The target was a DUF6968 domain-containing protein from Devosiaceae.

Target sequence: MLAGARTLTIDTSSGPVPVEIRLYLPEPYDTMFHARYEIDWPEGMVKSHSVGNDAIAALHGAIEKIGTELYLSKPHHDRTLWWLKPWLGYGFPLPKGARDLLIGHDQEFYGLDK

Starting minibinder sequence: MTIFQRILQLAEENGEDGLYFVTKEIKKNATPEDVVEIIEKLDENFGIEKDFKEWGKKDPRKANLLLNKEFMDDEEKLIEFLEQLAQ

Predicted starting complex, target first:
Amino acid sequence: MLAGARTLTIDTSSGPVPVEIRLYLPEPYDTMFHARYEIDWPEGMVKSHSVGNDAIAALHGAIEKIGTELYLSKPHHDRTLWWLKPWLGYGFPLPKGARDLLIGHDQEFYGLDK
Amino acid sequence: MTIFQRILQLAEENGEDGLYFVTKEIKKNATPEDVVEIIEKLDENFGIEKDFKEWGKKDPRKANLLLNKEFMDDEEKLIEFLEQLAQ
């Protein structure tokens, strides 16, 4: 079952293209929980998951993994990926070891204190 | 001690926080050559997109983001990787 979705945009030479991000409800798997996600990139969908000791840990991990995927992406590097407004961030955090890469609102809400 | 031996030690000593301390040490003390070696080992184990190797190479922050991608929920996998890196 879908827990939530968000659509980002990539600016291309032929116009804007949507990228849907889908996060699924955590499911028990062996002794742990898995939270699956999908990122529907134009070049091909990415499917992955996070593992946690409980459903909340799996969700939290999945949200951080989604952020990681976005910030590693070529459209992010090219500054053509956006949500709401260009270079405002995507509404996803990064893991605590990588938060200095956050931009815009992501930096303000999840970023490092000075 | 090499930086690779140091980050292995940090991972072993800090349990679930190991990755955080590893990435902090890389950001503080890794040379550009160290970063290249990390990315090449990651590529060997997991595959890395060609374009990322071009524009992410030698940047410790981007290497750290890759480490998080592969290891953020698997302490043992991180230690196994760092063992390969430390020789």

All structures and changes in binding described here were predicted by computation, not measured.

The first design introduced Lys27Gln + Leu65Phe into the starting binder, which served as the baseline. Binder Lys27, in helix 2, had formed a salt bridge with target Asp100, while Leu65, in helix 5, had nestled among target Thr68, Tyr71, Leu72, Leu94 and Leu101. The pair was predicted to destabilize the complex severely and was not kept. No reliable binding pose emerged. Glutamine lacks the charge for a salt bridge, and phenylalanine may have crowded the largely nonpolar patch, but the two effects could not be separated.

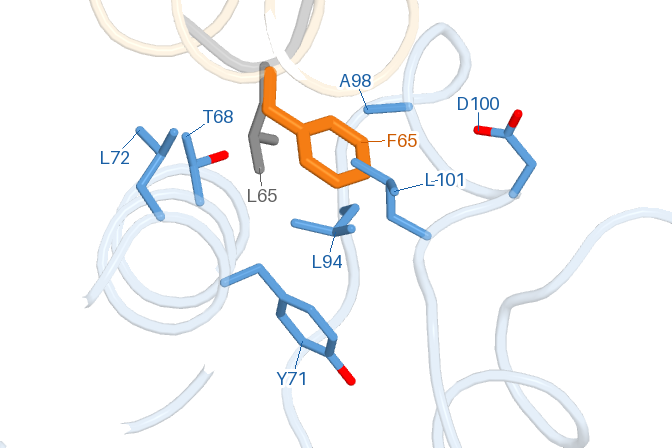
Binder Leu65Phe, overlaid on the baseline pose near target Thr68, Tyr71, Leu72 and Leu101, with the old side chain gray, the new one orange and target residues blue. These views use one predicted model apiece and draw its polar contacts as dashes; a bond that most other predictions lack is treated as absent in the text.

Asp51Lys reversed the charge of a binder residue in helix 4 that had rested against target Lys74. This substitution was predicted to be harmful, and the baseline stood. The variant could not be placed with confidence, though repulsion between the new lysine and the target's own was a plausible cause.

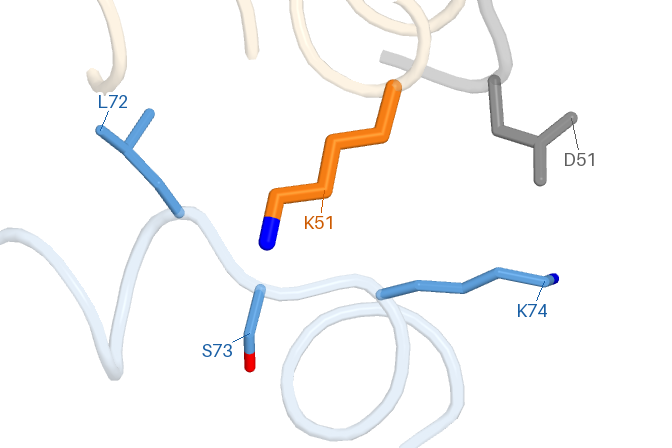
Binder Asp51Lys, overlaid on the baseline pose beside target Leu72, Ser73 and Lys74.

Met72Pro altered a binder loop residue that had lain against target Glu64, Lys65 and Pro95. A large destabilization was predicted, so methionine stayed. The new contacts were uncertain. Proline probably could not match the reach of methionine, and its ring may also have forced the loop backbone into an unsuitable shape.

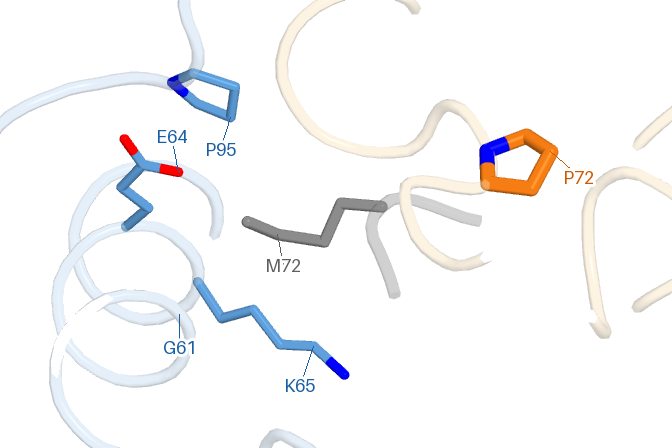
Binder Met72Pro, superimposed on the baseline pose with target Glu64, Lys65 and Pro95.

Leu65Tyr + Asn68Met changed two positions in binder helix 5: the leucine on the patch around target Tyr71 and Leu72, and an asparagine that had touched target Pro95. The design was predicted to be very harmful and was set aside. It gave no dependable pose. The bulk and hydroxyl group of tyrosine may have suited the patch poorly, although a contribution from the methionine could not be excluded.

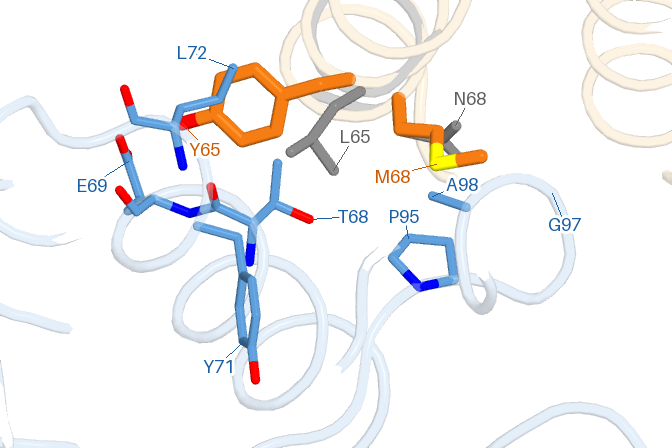
Binder Leu65Tyr + Asn68Met, overlaid on the baseline pose near target Tyr71, Leu72 and Pro95.

Lys27Ser replaced only the binder lysine that had paired with target Asp100. It was predicted to destabilize the complex, leaving the baseline unchanged. Although the variant's placement was unresolved, a short, neutral serine would be expected to lose both the reach and the charge that the salt bridge required.

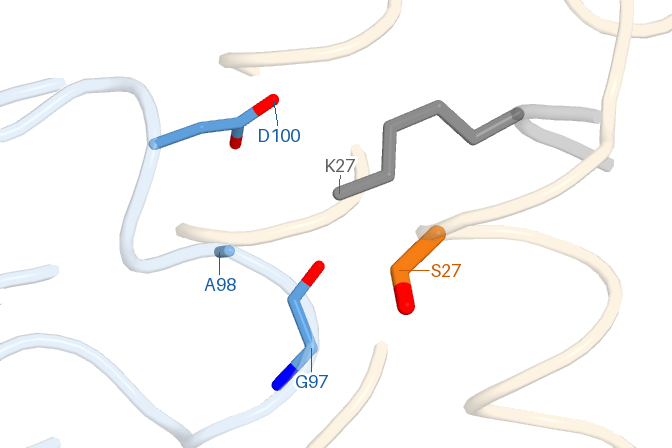
Binder Lys27Ser, superimposed on the baseline pose with target Gly97, Ala98 and Asp100.

In binder helix 5, Arg61Glu exchanged an arginine that had leaned on target Asp100 and Leu101. The prediction was for a much less stable complex, and the substitution was dropped. No trustworthy geometry was obtained. Glutamate would have brought a negative charge close to the target's aspartate, and probably offered less surface to the neighboring leucine.

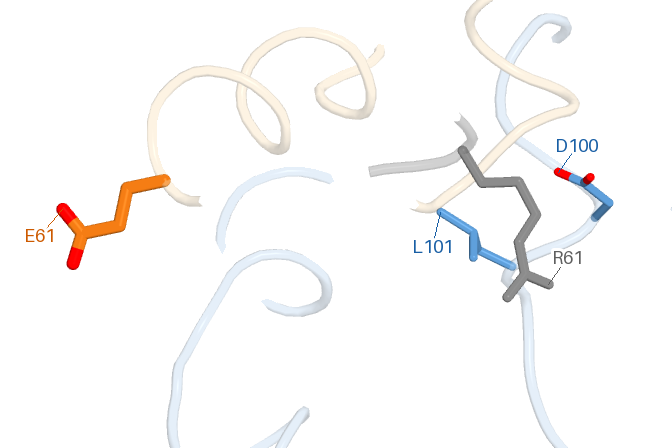
Binder Arg61Glu, overlaid on the baseline pose beside target Asp100 and Leu101.

The next design was Trp55Tyr + Leu66Phe. Binder Trp55, in helix 4, had contacted target His77, and binder Leu66, in helix 5, had contacted target Leu72. Together the substitutions were predicted to be harmless but of no clear benefit, so neither was carried forward. Both new rings kept the partners of the residues they replaced. Elsewhere, binder Lys62 gained a hydrogen bond to target His77, while binder Met72 lost contact with target Glu64. The two positions appeared to tolerate these aromatic replacements, though offsetting effects remained possible.

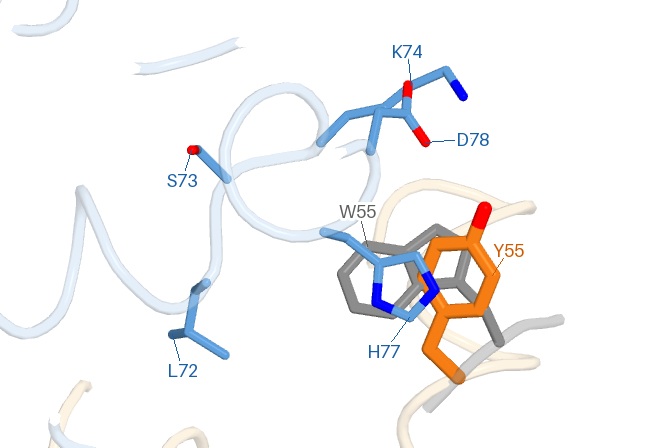
Binder Trp55Tyr with target Leu72, Lys74 and His77.

Leu65Gln changed only the binder leucine seated among target Thr68, Tyr71, Leu72, Leu94 and Leu101. It was predicted to be highly destabilizing and was rejected. Its contacts could not be assigned reliably. Because glutamine is close to leucine in size, the likelier problem was polarity: an amide buried in this patch would give up hydrogen bonds to water with little in return.

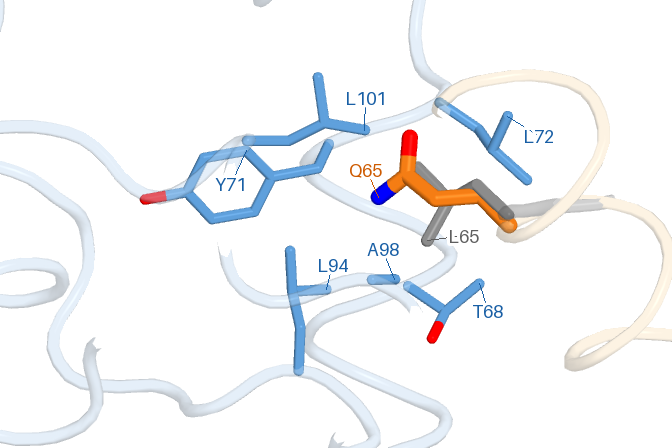
Binder Leu65Gln among target Thr68, Tyr71, Leu72, Leu94 and Leu101.

Leu66Ile + Asp73Leu involved a binder leucine that had touched target Leu72 and a binder loop aspartate that had hydrogen-bonded to target Ser50 and the backbone of Val51. The combination was predicted to be harmful and was not adopted. No convincing pose was found. A leucine side chain cannot make the aspartate's hydrogen bonds, which may explain the result, but the branched isoleucine could also have fitted helix 5 less well.

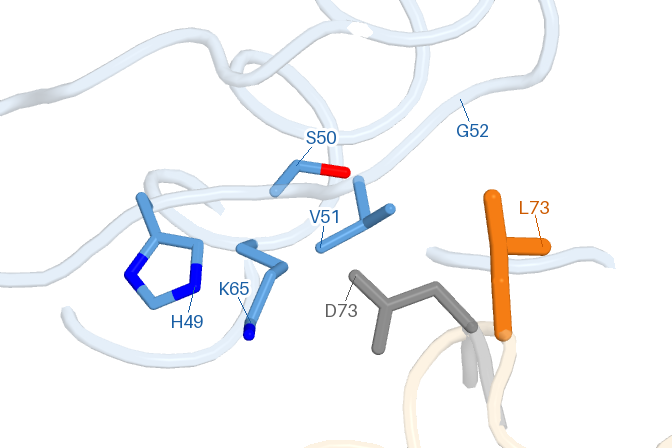
Binder Asp73Leu, overlaid on the baseline pose near target Ser50, Val51 and Lys65.

Leu65Lys put a charged side chain where the binder's leucine had met target Tyr71, Leu72 and their neighbors. Severe destabilization was predicted, and leucine was retained. The binding geometry was again uncertain. As with glutamine, the probable cost lay in moving a polar group out of water and onto a nonpolar surface.

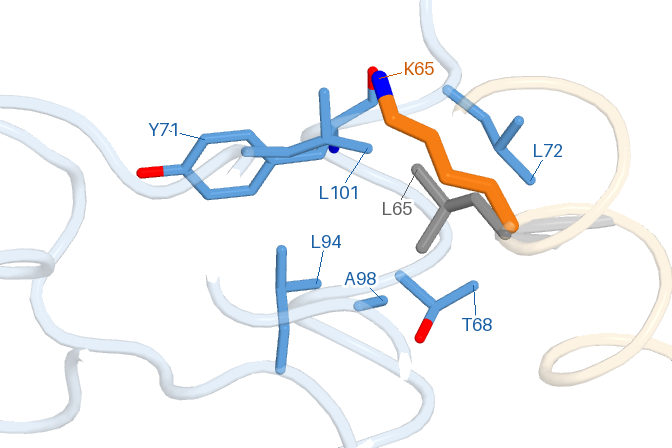
Binder Leu65Lys, superimposed on the baseline pose with target Tyr71, Leu72, Leu94 and Leu101.

Leu65Tyr + Met72Trp placed aromatic rings at that same binder site and at the loop position that had contacted target Glu64, Lys65 and Pro95. This design was predicted to destabilize the complex greatly, and the baseline held. It yielded no reliable arrangement of the two chains. Either ring might have been too bulky for its site, and neither was examined alone.

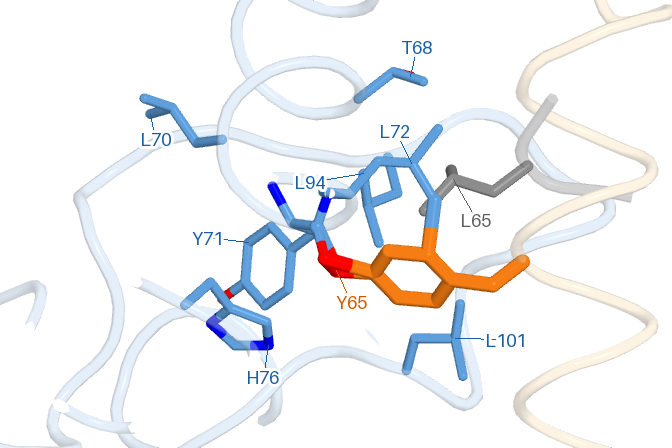
Binder Leu65Tyr with target Thr68, Tyr71, Leu72 and Leu101.

Lys27His + Arg61Met replaced the two basic binder residues beside target Asp100, of which the arginine had also touched target Leu101. The pair was predicted to be very harmful and was discarded. With the pose unresolved, the cause could only be inferred. Methionine is neutral and histidine mostly so, which would have left the target's aspartate without its positive partners.

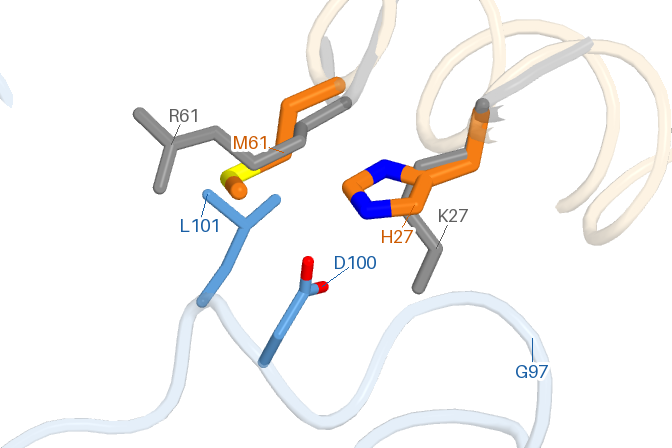
Binder Lys27His + Arg61Met, overlaid on the baseline pose near target Gly97, Asp100 and Leu101.

Thr23Val + Asn68Tyr changed a threonine in binder helix 2 that had only grazed target Gly97, together with the helix 5 asparagine next to target Pro95. The design was predicted to stabilize the complex greatly and became the baseline. Binder Val23 now sat against target Gly97, while binder Tyr68 lay across target Pro95, Gly97 and Ala98 and hydrogen-bonded to the Gly97 backbone. Small residues leave a loop's backbone accessible, so a flat ring and a compact nonpolar side chain probably covered this one more fully. The tyrosine made the broader contact, but the gain could not be credited to either substitution alone.

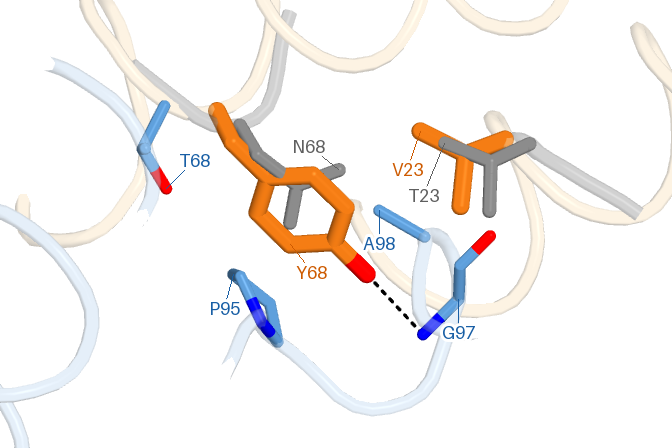
Binder Thr23Val + Asn68Tyr with target Pro95, Gly97 and Ala98.

Trp55His + Asp73Met was built on this new baseline. There, binder Trp55 had rested on target His77, and binder Asp73 had hydrogen-bonded to target Ser50 and the Val51 backbone, touched Val51 and formed a salt bridge with target Lys65. The substitutions were predicted to be highly harmful and were not kept. Binder His55 made no persistent contact with the target, and Met73 only brushed target Ser50 and Val51. Both losses may have mattered, since histidine offers a smaller ring and methionine cannot reproduce a carboxylate's polar interactions.

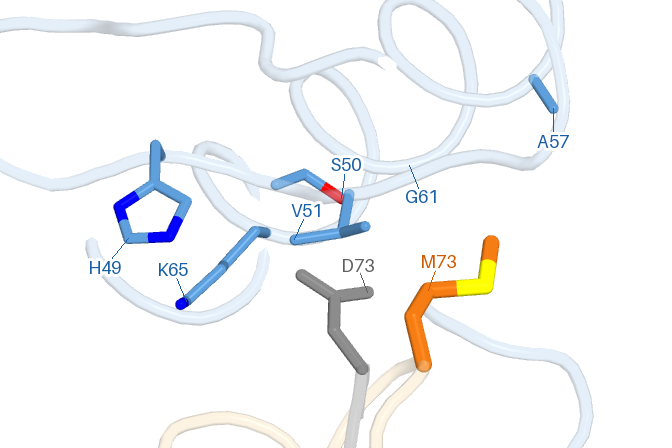
Binder Asp73Met with target Ser50, Val51 and Lys65.

Glu16Asp + Lys27Asn shortened two binder side chains. Glu16, in a loop, had made marginal contact with target Asn53, whereas Lys27 had paired with target Asp100 and hydrogen-bonded to the backbone of target Gly97. A less stable complex was predicted, so the baseline remained. Binder Asp16 had no lasting contact, Asn27 scarcely reached target Gly97, and binder Arg61 no longer lay against target Asp100. Loss of the lysine was the likelier cause, given the earlier result for Lys27Ser alone.

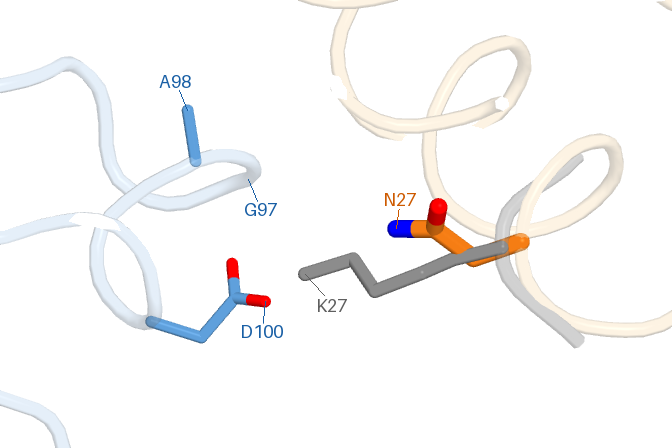
Binder Lys27Asn with target Gly97, Ala98 and Asp100.

Leu65Ile + Asp73Gly altered the binder leucine that in this baseline touched target Thr68, Tyr71, Leu72 and Leu101, and the aspartate that engaged target Ser50, Val51 and Lys65. The design was predicted to destabilize the complex strongly and was dropped. It could not be positioned reliably. Glycine removed the carboxylate and may have loosened the loop, so whether isoleucine alone would have been tolerated remained open.

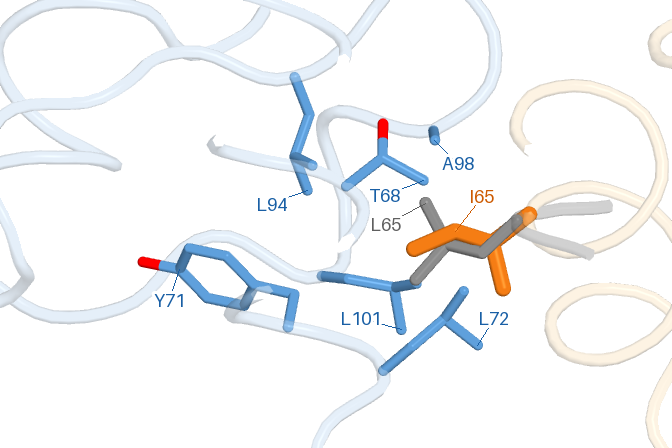
Binder Leu65Ile among target Thr68, Tyr71, Leu72 and Leu101.

Arg61Lys exchanged one basic residue for another where the binder had met target Asp100 and Leu101. It was predicted to be very harmful, and arginine stayed. No dependable contacts could be read from the model. Taken with Arg61Glu, the result suggested that positive charge was not sufficient, and that the length of arginine or its flat guanidinium group mattered as well.

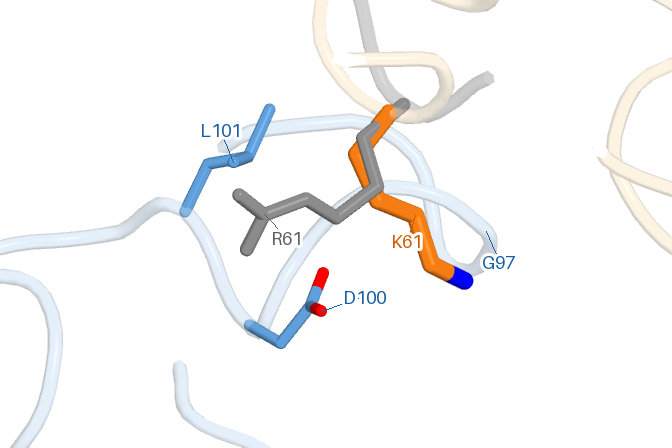
Binder Arg61Lys with target Gly97, Asp100 and Leu101.

Tyr20Gln + Leu65Trp replaced a tyrosine in binder helix 2 that had lain against target Lys96 and Gly97, along with the leucine facing target Tyr71 and Leu72. A large loss of stability was predicted, and neither substitution was retained. The pose was uncertain. Tryptophan may have overfilled the site, in keeping with the other designs bearing a ring at binder position 65, although its effect was not isolated.

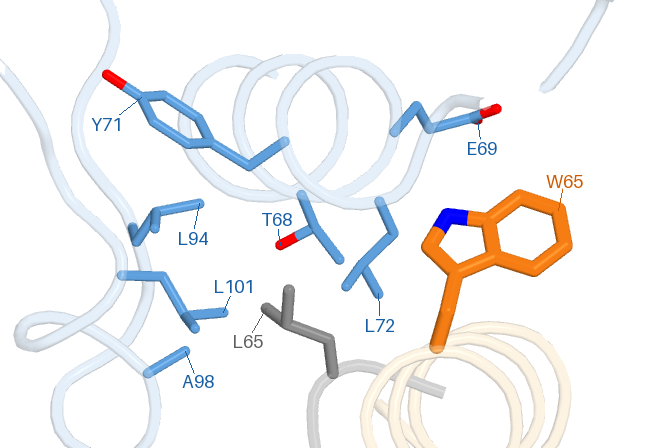
Binder Leu65Trp with target Thr68, Tyr71, Leu72 and Leu101.

Tyr20Asp substituted a short acidic residue for the same binder tyrosine beside target Lys96 and Gly97. It was predicted to be helpful, and the design became the baseline. Binder Asp20 made only glancing contact with those two residues, so the contacts did not explain the gain. A favorable charge near target Lys96 was one possibility, but no salt bridge between them was seen.

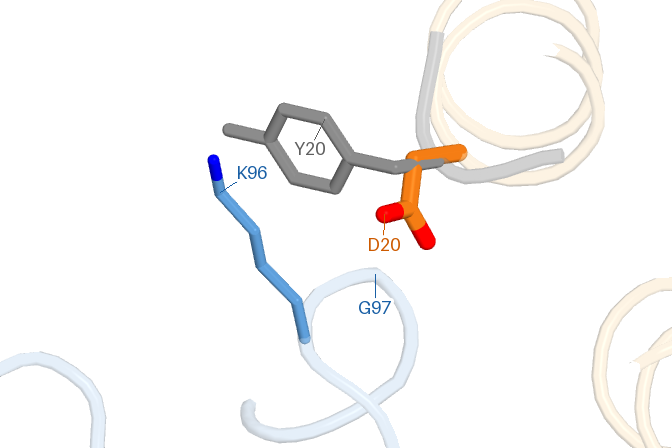
Binder Tyr20Asp with target Lys96 and Gly97.

The best design overall thus carried Tyr20Asp + Thr23Val + Asn68Tyr. It was predicted to form a far more stable complex than the starting binder, and its interface was modelled with confidence.

Final sequence: MTIFQRILQLAEENGEDGLDFVVKEIKKNATPEDVVEIIEKLDENFGIEKDFKEWGKKDPRKANLLLYKEFMDDEEKLIEFLEQLAQ

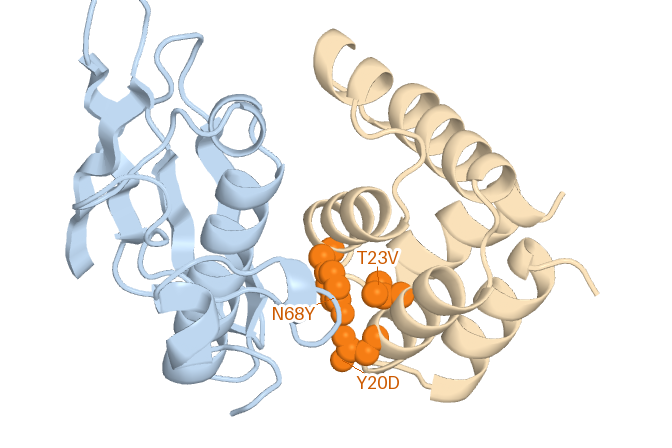
The whole final complex, with the target pale blue, the binder pale orange and the side chains of Tyr20Asp + Thr23Val + Asn68Tyr as orange spheres.

Taken together, the predictions favored a binder with leucine at position 65, set against target Thr68, Tyr71, Leu72 and Leu101. Around it, binder Phe52, Leu66 and Lys69 enclosed target Leu72, and the lysine also paired with target Glu69. The target loop from Pro95 to Ala98 was best covered by binder Val23 and Tyr68 in combination, with aspartate preferred to tyrosine at binder position 20. Methionine at binder position 72 spanned target Glu64, Lys65 and Pro95. There was some latitude at binder positions 55 and 66, where tyrosine and phenylalanine together served about as well as tryptophan and leucine.

Around these nonpolar contacts, the predictions favored specific charged partners: binder Lys27 and Arg61 beside target Asp100, binder Asp51 opposite target Lys74, and binder Asp73 against target Ser50, Val51 and Lys65. On the binder, they disfavored polar or charged residues at position 65, charge reversal at 51 or 61, even lysine at 61, a short neutral residue at 27 and proline at 72. Aromatic residues at 65 and replacements for Asp73 also appeared best avoided, although that evidence came only from paired substitutions.